Designing a nanobody against a nuclear transport factor 2 family protein

The surface covered by this nanobody centred on a helix of the target, a nuclear transport factor 2 family protein from an Acidimicrobiia bacterium. The helix mixed small, aliphatic and polar residues, and around it lay aromatic side chains and several acids.

Target sequence: MTDYSSQEANLDEFVDFFNARDLEAVRELLDAEVSAPFFGGNEAETVMQGIGELILAYPGIVVTRGELGDEPVVVAWIPGQQRVYRRMGYFRFTFIDDGENGDDPGAVDGELKIEHIDYSDEIDDGSLLVEEPDPADMAEWESWQEWDEGADD

Starting nanobody: QVKLEESGGGLVQAGGSLRLSCAASERTSSGYVTAWFRQAPGAEREFVAVIAGFIGKAYYADSVKGRFTISRDNAKVTVYLQMNNLKREDTAVYFCAVIVLDYSSKRVKISTYWGQGTQVTVSS

Modelled complex:
């Protein structure tokens, strides 16, 4: 049995919830003491503040699954010129089994929580495999931009 | 709720500089960004720059990269836009916006608070 199947399932949910902007569900994937230097946080609430700010800074941001070697990762994409997604970078994840105090190293079928998130924006020609984002997600994002309408709310 | 006051606009010669300020009436504890937009006569409002409130990162429209810098004070209640090497096409009303994300519901709720706008006119 591979240790990655539970991690891949967690990251599949992360991708689905992030792209749906269901951030409460994203929060539930995090360990309470998650750390993420890119988001400037060392607990779930501050990491979620950073995720929210990333979405606000890049309103069209979407994520997809990727693999760095055999390691499952999440790849972030932002809208570029001419409505083409541009890869922002990728996130690597470390997990802990939430069903224990983090001390049960053999529990592969326990509920996994994200304990640490690292970010890299280095371009790697051969070791990072990515799923490409769906162009339809960009169109939905553009309809979300309330400040183009400005006045009424 | 959040009230914004822009200042620092005016008339400047091409190649000159201006510094805009955006003062917020209060901080928010939610995730937020502060952004500058601009609108020239007869045009749609366009994004200029944004700074993330908590993580502190800044992002710029391609048309202003290298010339404009967004920053904030230590108290995080005032955000600045330093505009250097101004060009005639930078002439516009500049609007400050604070954009707040609330994720306590199943769909995120975005609230945008706008300033009144400050005129920047670049003469050739």
């Amino acid at each position: 049995m591979t240790d990655y199947s539970s991690q891949e399932a967690n990251l599949d949910e992360f991708v689905d919830f992030f792209n749906a902007r269901d951030l409460e569900a994203v929060r539930e994937l995090l360990d309470a003491e998650v750390s993420a230097p890119f988001f400037g946080g060392n607990e779930a609430e501050t990491v979620m503040q950073g995720i929210g700010e990333l979405i606000l800074a890049y309103p069209g941001i979407v994520v997809t699954r990727g693999e760095l070697g055999d390691e499952p990762v999440v790849v972030a994409w932002i809208p570029g010129q001419q409505r083409v997604y541009r890869r922002m970078g990728y996130f690597r994840f470390t997990f802990i089994d939430d069903g224990e105090n983090g001390d049960d190293p053999g529990a592969v079928d326990g509920e996994l929580k994200i304990e640490h998130i690292d970010y890299s924006d280095e371009i790697d020609d051969g070791s990072l495999l990515v799923e490409e984002p769906d162009p339809a997600d960009m169109a939905e994002w553009e309809s979300w931009q309330e400040w183009d309408e400005g006045a009424d709310d | 709720q959040v009230k914004l006051e822009e200042s620092g606009g005016g008339l400047v010669q091409a190649g000159g500089s201006l510094r805009l300020s955006c003062a917020a009436s209060e901080r928010t504890s939610s995730g937020y960004v502060t952004a500058w937009f601009r609108q020239a006569p007869g045009a749609e409002r366009e994004f200029v720059a944004v700074i993330a409130g908590f993580i502190g990162k800044a992002y710029y429209a391609d048309s202003v990269k290298g010339r404009f810098t967004i920053s904030r004070d230590n108290a995080k209640v005032t955000v600045y836009l330093q505009m250097n090497n101004l060009k005639r096409e930078d002439t516009a009303v500049y609007f400050c916006a604070v954009i707040v994300l609330d994720y306590s519901s199943k769909r995120v709720k975005i609230s945008t608070y706008w300033g009144q706008g400050t005129q920047v006119t670049v003469s050739s």

Residues are numbered sequentially along each chain, without an antibody numbering scheme. Every structure and binding outcome here was computed, and none was measured.

In the starting model, CDR1 and CDR2 made backbone hydrogen bonds to target Glu53, CDR3 covered target Leu23 and Leu56, and the framework met target Trp147. Each round mutated the best design so far, called the template.

Round 1. L101D was assessed, and the binder was predicted to fall far below the template. In CDR3, Leu101 had rested against target Gly52 and Leu56, whereas the mutant could not be placed reliably. A charged carboxylate was probably a poor match for this nonpolar patch.

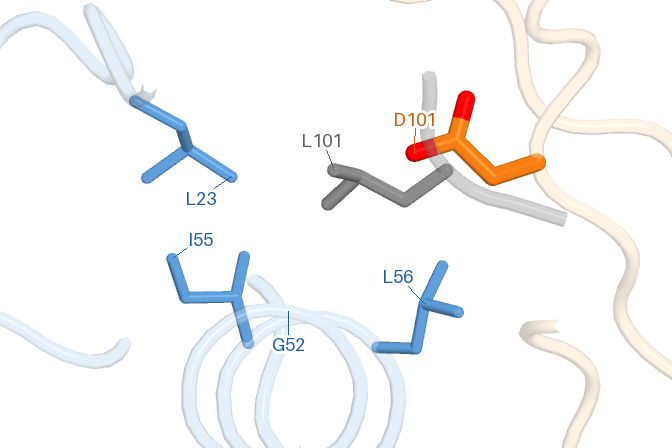
L101D with target Leu23, Gly52, Ile55 and Leu56, showing the old side chain in gray, the new in orange and target residues in blue. Only one of the repeated predictions is pictured each time, with dashes for its possible hydrogen bonds; the description keeps to bonds found in a majority of the models.

Round 2. After S29H, K57R and L101Q, the binder was expected to bind more loosely. Ser29 in CDR1 had made a backbone hydrogen bond to target Gln49, and Lys57 in CDR2 had lain against target Phe38. No dependable pose emerged. A polar glutamine may have suited the Leu101 site badly, but the three effects could not be separated.

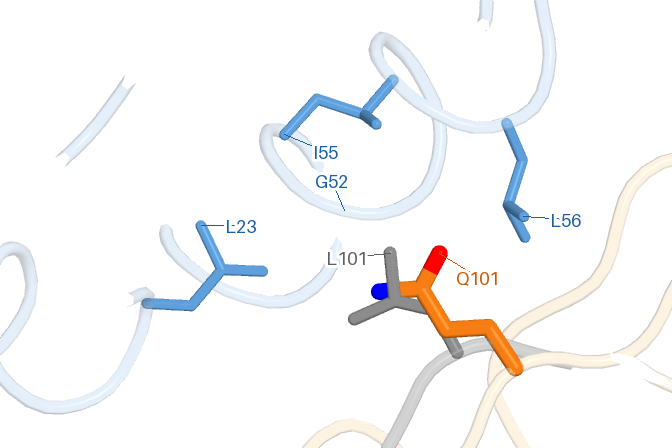
L101Q with target Leu23, Gly52, Ile55 and Leu56.

Round 3. The prediction for S29A, V33Y and A52H was strongly affinity-reducing. Val33 in CDR1 had touched target Glu53, Leu56 and Ala57, and Ala52 in CDR2 had also met that glutamate. The new binding geometry was uncertain. Two rings may have crowded the helix, although removing Ser29 could also have been responsible.

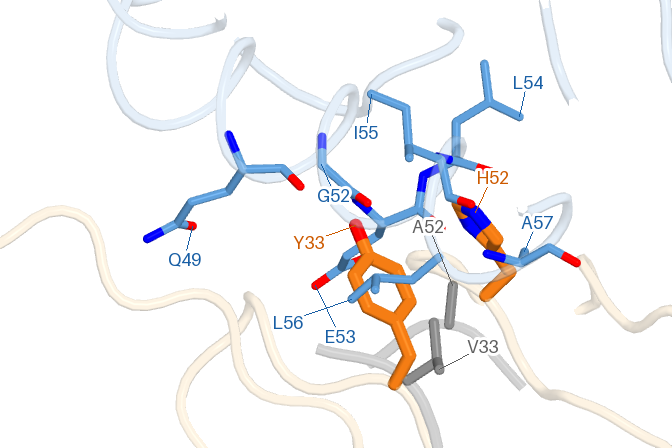
V33Y and A52H laid onto the template's pose, with target residues including Glu53, Leu56 and Ala57.

Round 4. Assessed together, Y103S and R107D were predicted to underperform the template by a wide margin. In CDR3, Tyr103 had covered target Leu23, Glu24 and Met48, while Arg107 had no regular partner. Losing the broad aromatic surface was the likelier cause, though no trustworthy pose was available to check this.

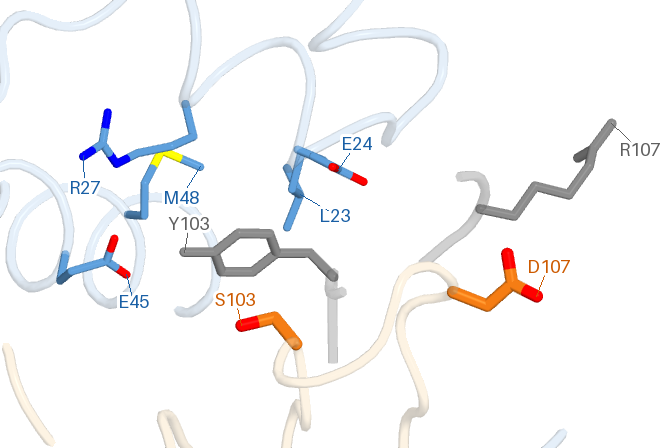
Y103S and R107D with target Leu23, Glu24, Arg27, Glu45 and Met48.

Round 5. After S29A alone, predicted binding was much looser and the pose unresolved. The bond from Ser29 to target Gln49 had involved backbone, so the contacts did not readily explain the loss. This mutation could by itself have accounted for round 3.

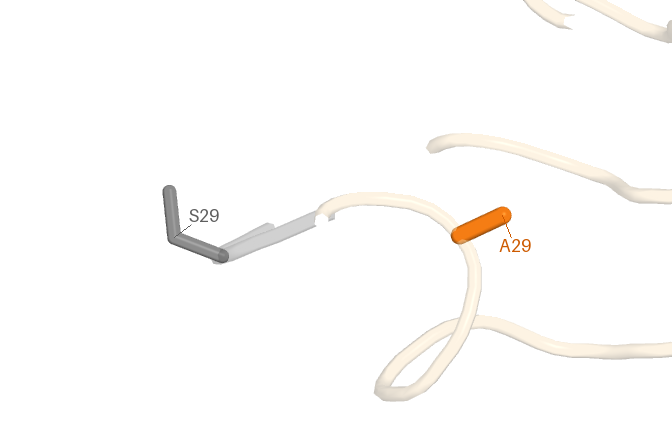
S29A laid onto the template's pose, with no target residue near enough to draw.

Round 6. S29L was computed to be strongly affinity-reducing, again without a reliable pose. Since both a small and a large nonpolar residue fared badly, the serine hydroxyl may have helped to shape CDR1.

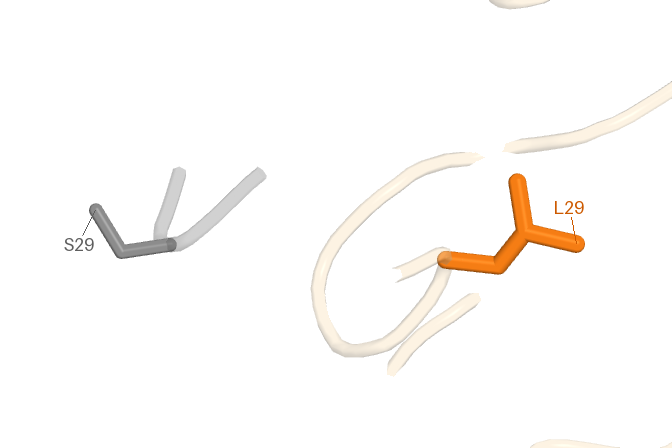
S29L laid onto the template's pose, with no target residue within drawing range.

Round 7. With I99L, V100F and R107Y, all in CDR3, the binder was predicted to underperform the template. Ile99 had leaned on target Trp147, Val100 had grazed target Leu56, and Arg107 had lacked a steady contact. The mutant's placement was unclear. Altered branching or added bulk might have disturbed the loop, but no single mutation could be blamed.

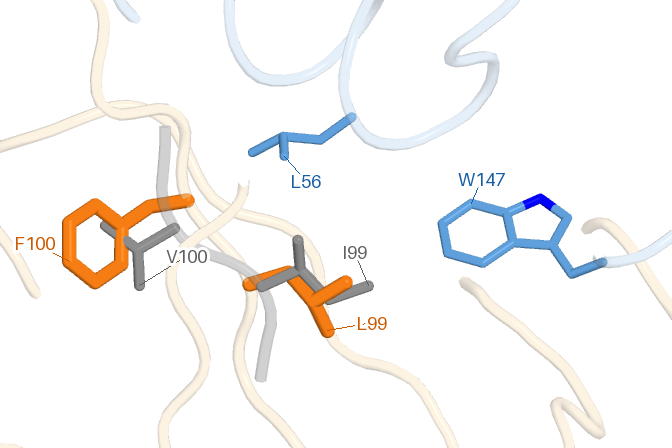
I99L and V100F with target Leu56 and Trp147.

Round 8. After Y32E, the binder was expected to bind about as before, and the template stayed. This CDR1 position traded a backbone hydrogen bond to target Glu53 for faint contact with that residue and target Leu56. Binder Ile110 gained packing against target Trp147, which may have compensated.

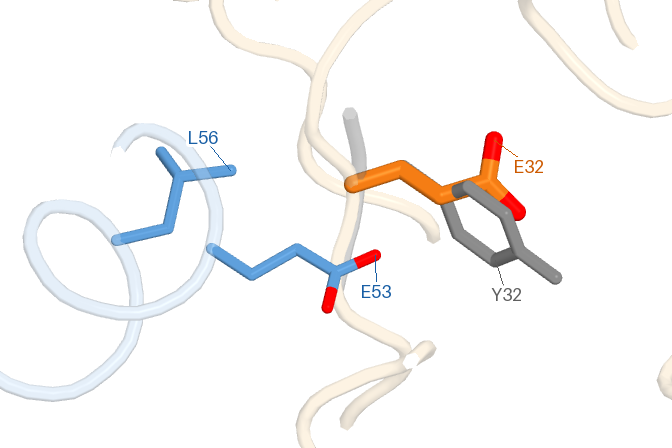
Y32E with target Glu53 and Leu56.

Round 9. The prediction for I55N was roughly affinity-neutral, and it was not kept. Ile55 in CDR2 had packed against target Phe39 and Gly50 and made a backbone hydrogen bond to target Glu53. Asparagine only brushed target Phe38 and Glu53. The contacts did not explain why this cost so little.

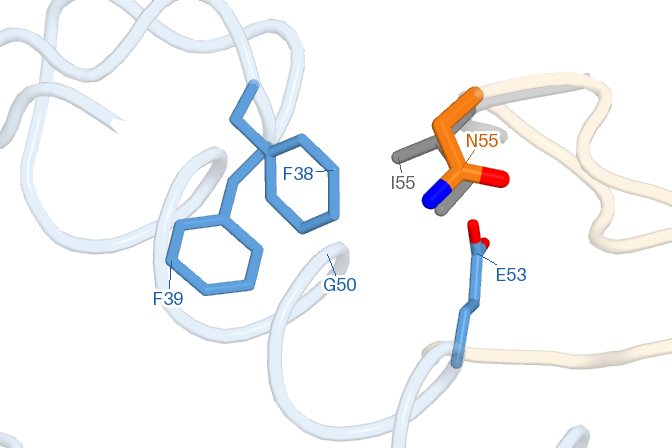
I55N with target Phe38, Phe39, Gly50 and Glu53.

Round 10. A52V and I99N were assessed, and modelled binding fell below the template's, with no settled pose. Valine added bulk where Ala52 had met target Glu53, and asparagine put an amide where Ile99 had met target Trp147. Either crowding or lost hydrophobic contact could have been the cause.

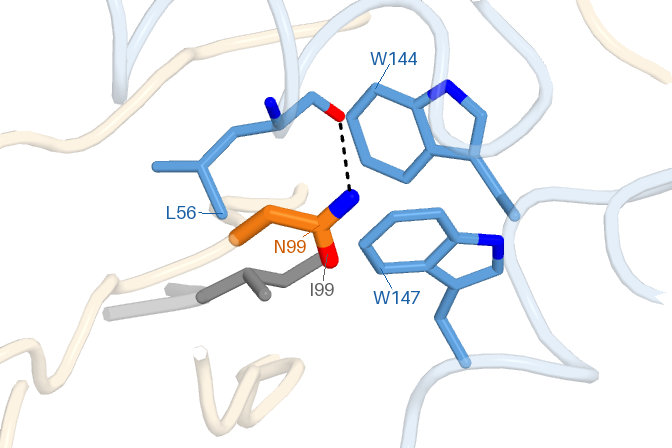
I99N with target Leu56, Trp144 and Trp147.

Round 11. After Y59L and Y103V, the binder was predicted to bind more loosely. Tyr59 in CDR2 had lain against target Ala57 and Tyr58, and Tyr103 against the patch around target Leu23. The smaller aliphatic residues perhaps covered less surface, but the pose was doubtful and neither mutation was tried alone.

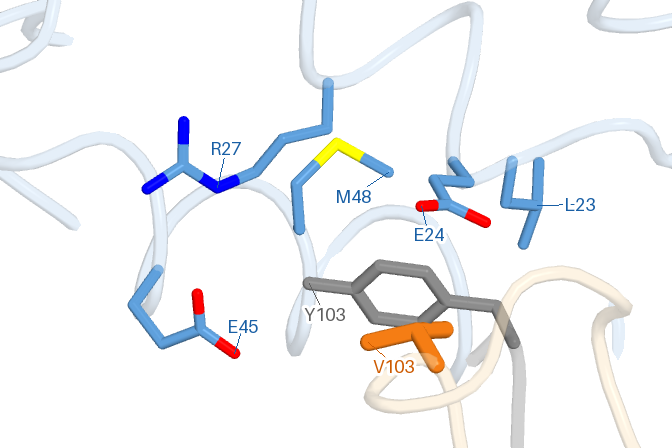
Y103V laid onto the template's pose, with target Leu23, Glu24, Arg27, Glu45 and Met48.

Round 12. K57R was computed to be affinity-enhancing and entered the template. Arginine sat against target Phe38 as lysine had, and its flat guanidinium group may have suited the aromatic ring better. The loss in round 2 therefore probably came from S29H, L101Q or both.

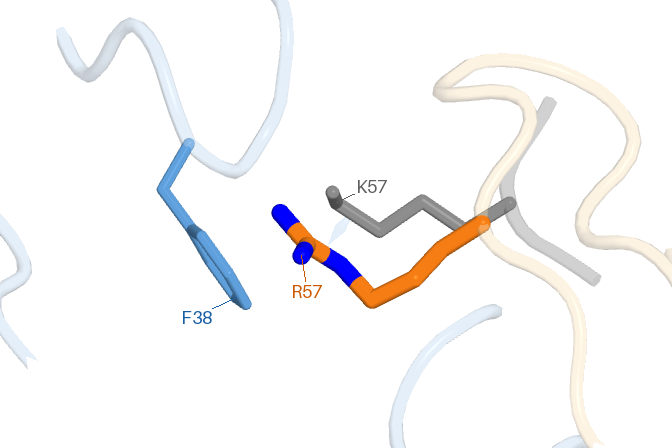
K57R with target Phe38.

Round 13. With Y32T and I110P, the binder was predicted to fall far short of the new template and had no clear pose. Ile110 in CDR3 had contacted target Leu56, and Tyr32 had made its backbone bond to target Glu53. Position 32 had already tolerated glutamate, so suspicion fell on proline, which restricts the backbone and removes its amide hydrogen. Threonine could not be ruled out.

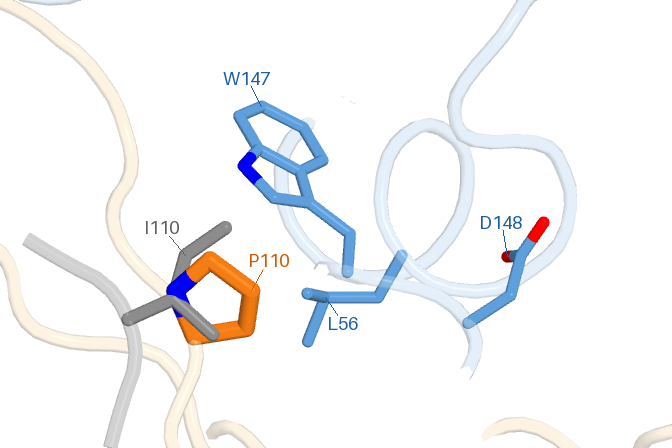
I110P with target Leu56, Trp147 and Asp148.

Round 14. After S29V, Y59W and T112L, much looser binding was expected. Tyr59 had rested on target Tyr58, and Thr112 in CDR3 had only skimmed target Asp148. The new contacts could not be established. The result matched the earlier sensitivity of Ser29, so it said little about the other two mutations.

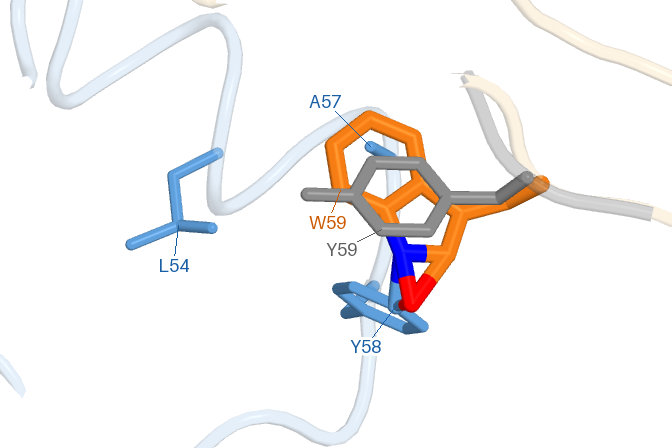
Y59W with target Leu54, Ala57 and Tyr58.

Round 15. The prediction for G31A and K106G was strongly affinity-enhancing, and both were carried forward. In CDR1, Gly31 had scarcely reached the helix, whereas Ala31 packed against target Gln49 and Gly52. In CDR3, Lys106 had lacked a stable partner, whereas Gly106 made a backbone hydrogen bond to target Glu24. Plausibly the methyl group filled a small gap and glycine let the loop turn closer, though their shares were unknown. Binder Phe54 also gained contact with target Gln49, while hydrogen bonds from Ser29 to target Gln49 and from Tyr103 to target Glu45 disappeared.

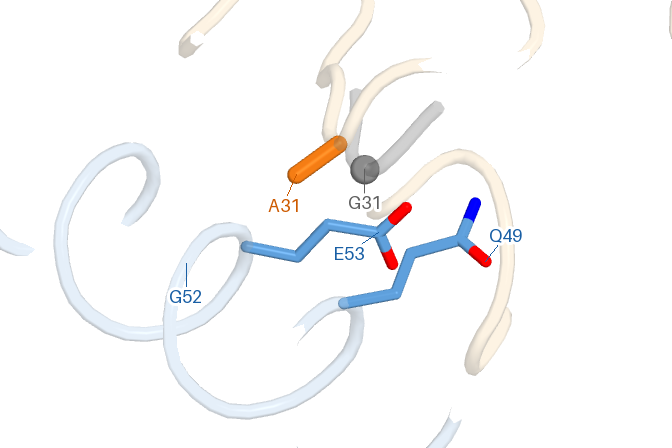
G31A with target Gln49, Gly52 and Glu53.

Round 16. Assessed together, F54L, A58T and S105G were predicted to outperform the template, and all were kept. In CDR2, Leu54 retained the phenylalanine's contacts with target Gly40, Gln49 and Glu53 but gave up target Thr46. Thr58 made a backbone hydrogen bond to target Tyr58, where alanine had had no steady contact. In CDR3, Gly105 grazed target Glu24 just as serine had. Binder Ile55 gained packing against target Gly50 and Glu53, and binder Val33 shifted from target Glu53 to Ala57. Binder Arg57 lost a hydrogen bond to the backbone of target Phe38, and binder Tyr59 left target Ala57. This suggested a small reseating of CDR2, with no one mutation earning the credit.

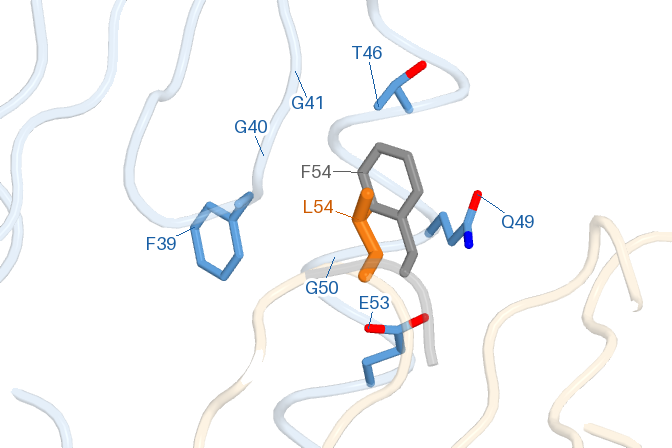
F54L with target residues including Gly40, Thr46, Gln49 and Glu53.

The best design carried G31A, F54L, K57R, A58T, S105G and K106G, and was predicted to bind far better than the start, with a confidently modelled interface.

Final nanobody: QVKLEESGGGLVQAGGSLRLSCAASERTSSAYVTAWFRQAPGAEREFVAVIAGLIGRTYYADSVKGRFTISRDNAKVTVYLQMNNLKREDTAVYFCAVIVLDYSGGRVKISTYWGQGTQVTVSS

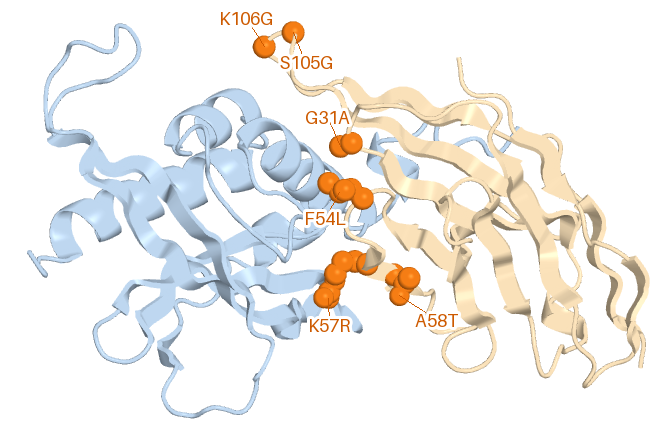
The whole final complex, with the target pale blue, the binder pale orange and the mutated side chains as orange spheres.

The predictions favored a binder that fitted closely around the target's central helix. Compact Ala31, Val33 and Ala52 lay against it, while the backbone at binder positions 32 and 53 to 55 hydrogen-bonded to target Glu53. CDR3 supplied hydrophobic cover, with Leu101 and Ile110 on target Leu56, aromatic Tyr103 on target Leu23 and Met48, and Ile99 joining framework Phe37 and Phe47 on target Trp144. Arginine was preferred to lysine at position 57, beside target Phe38. Ala31 and Gly106 were favored as a pair, and Leu54, Thr58 and Gly105 as a group, while positions 32 and 55 each tolerated a polar replacement.

The predictions argued most directly against aspartate at position 101 and nonpolar replacements for Ser29. On the weaker evidence of combined mutations, they also discouraged extra bulk at 52, replacing Ile99, shrinking Tyr103 and placing proline at 110.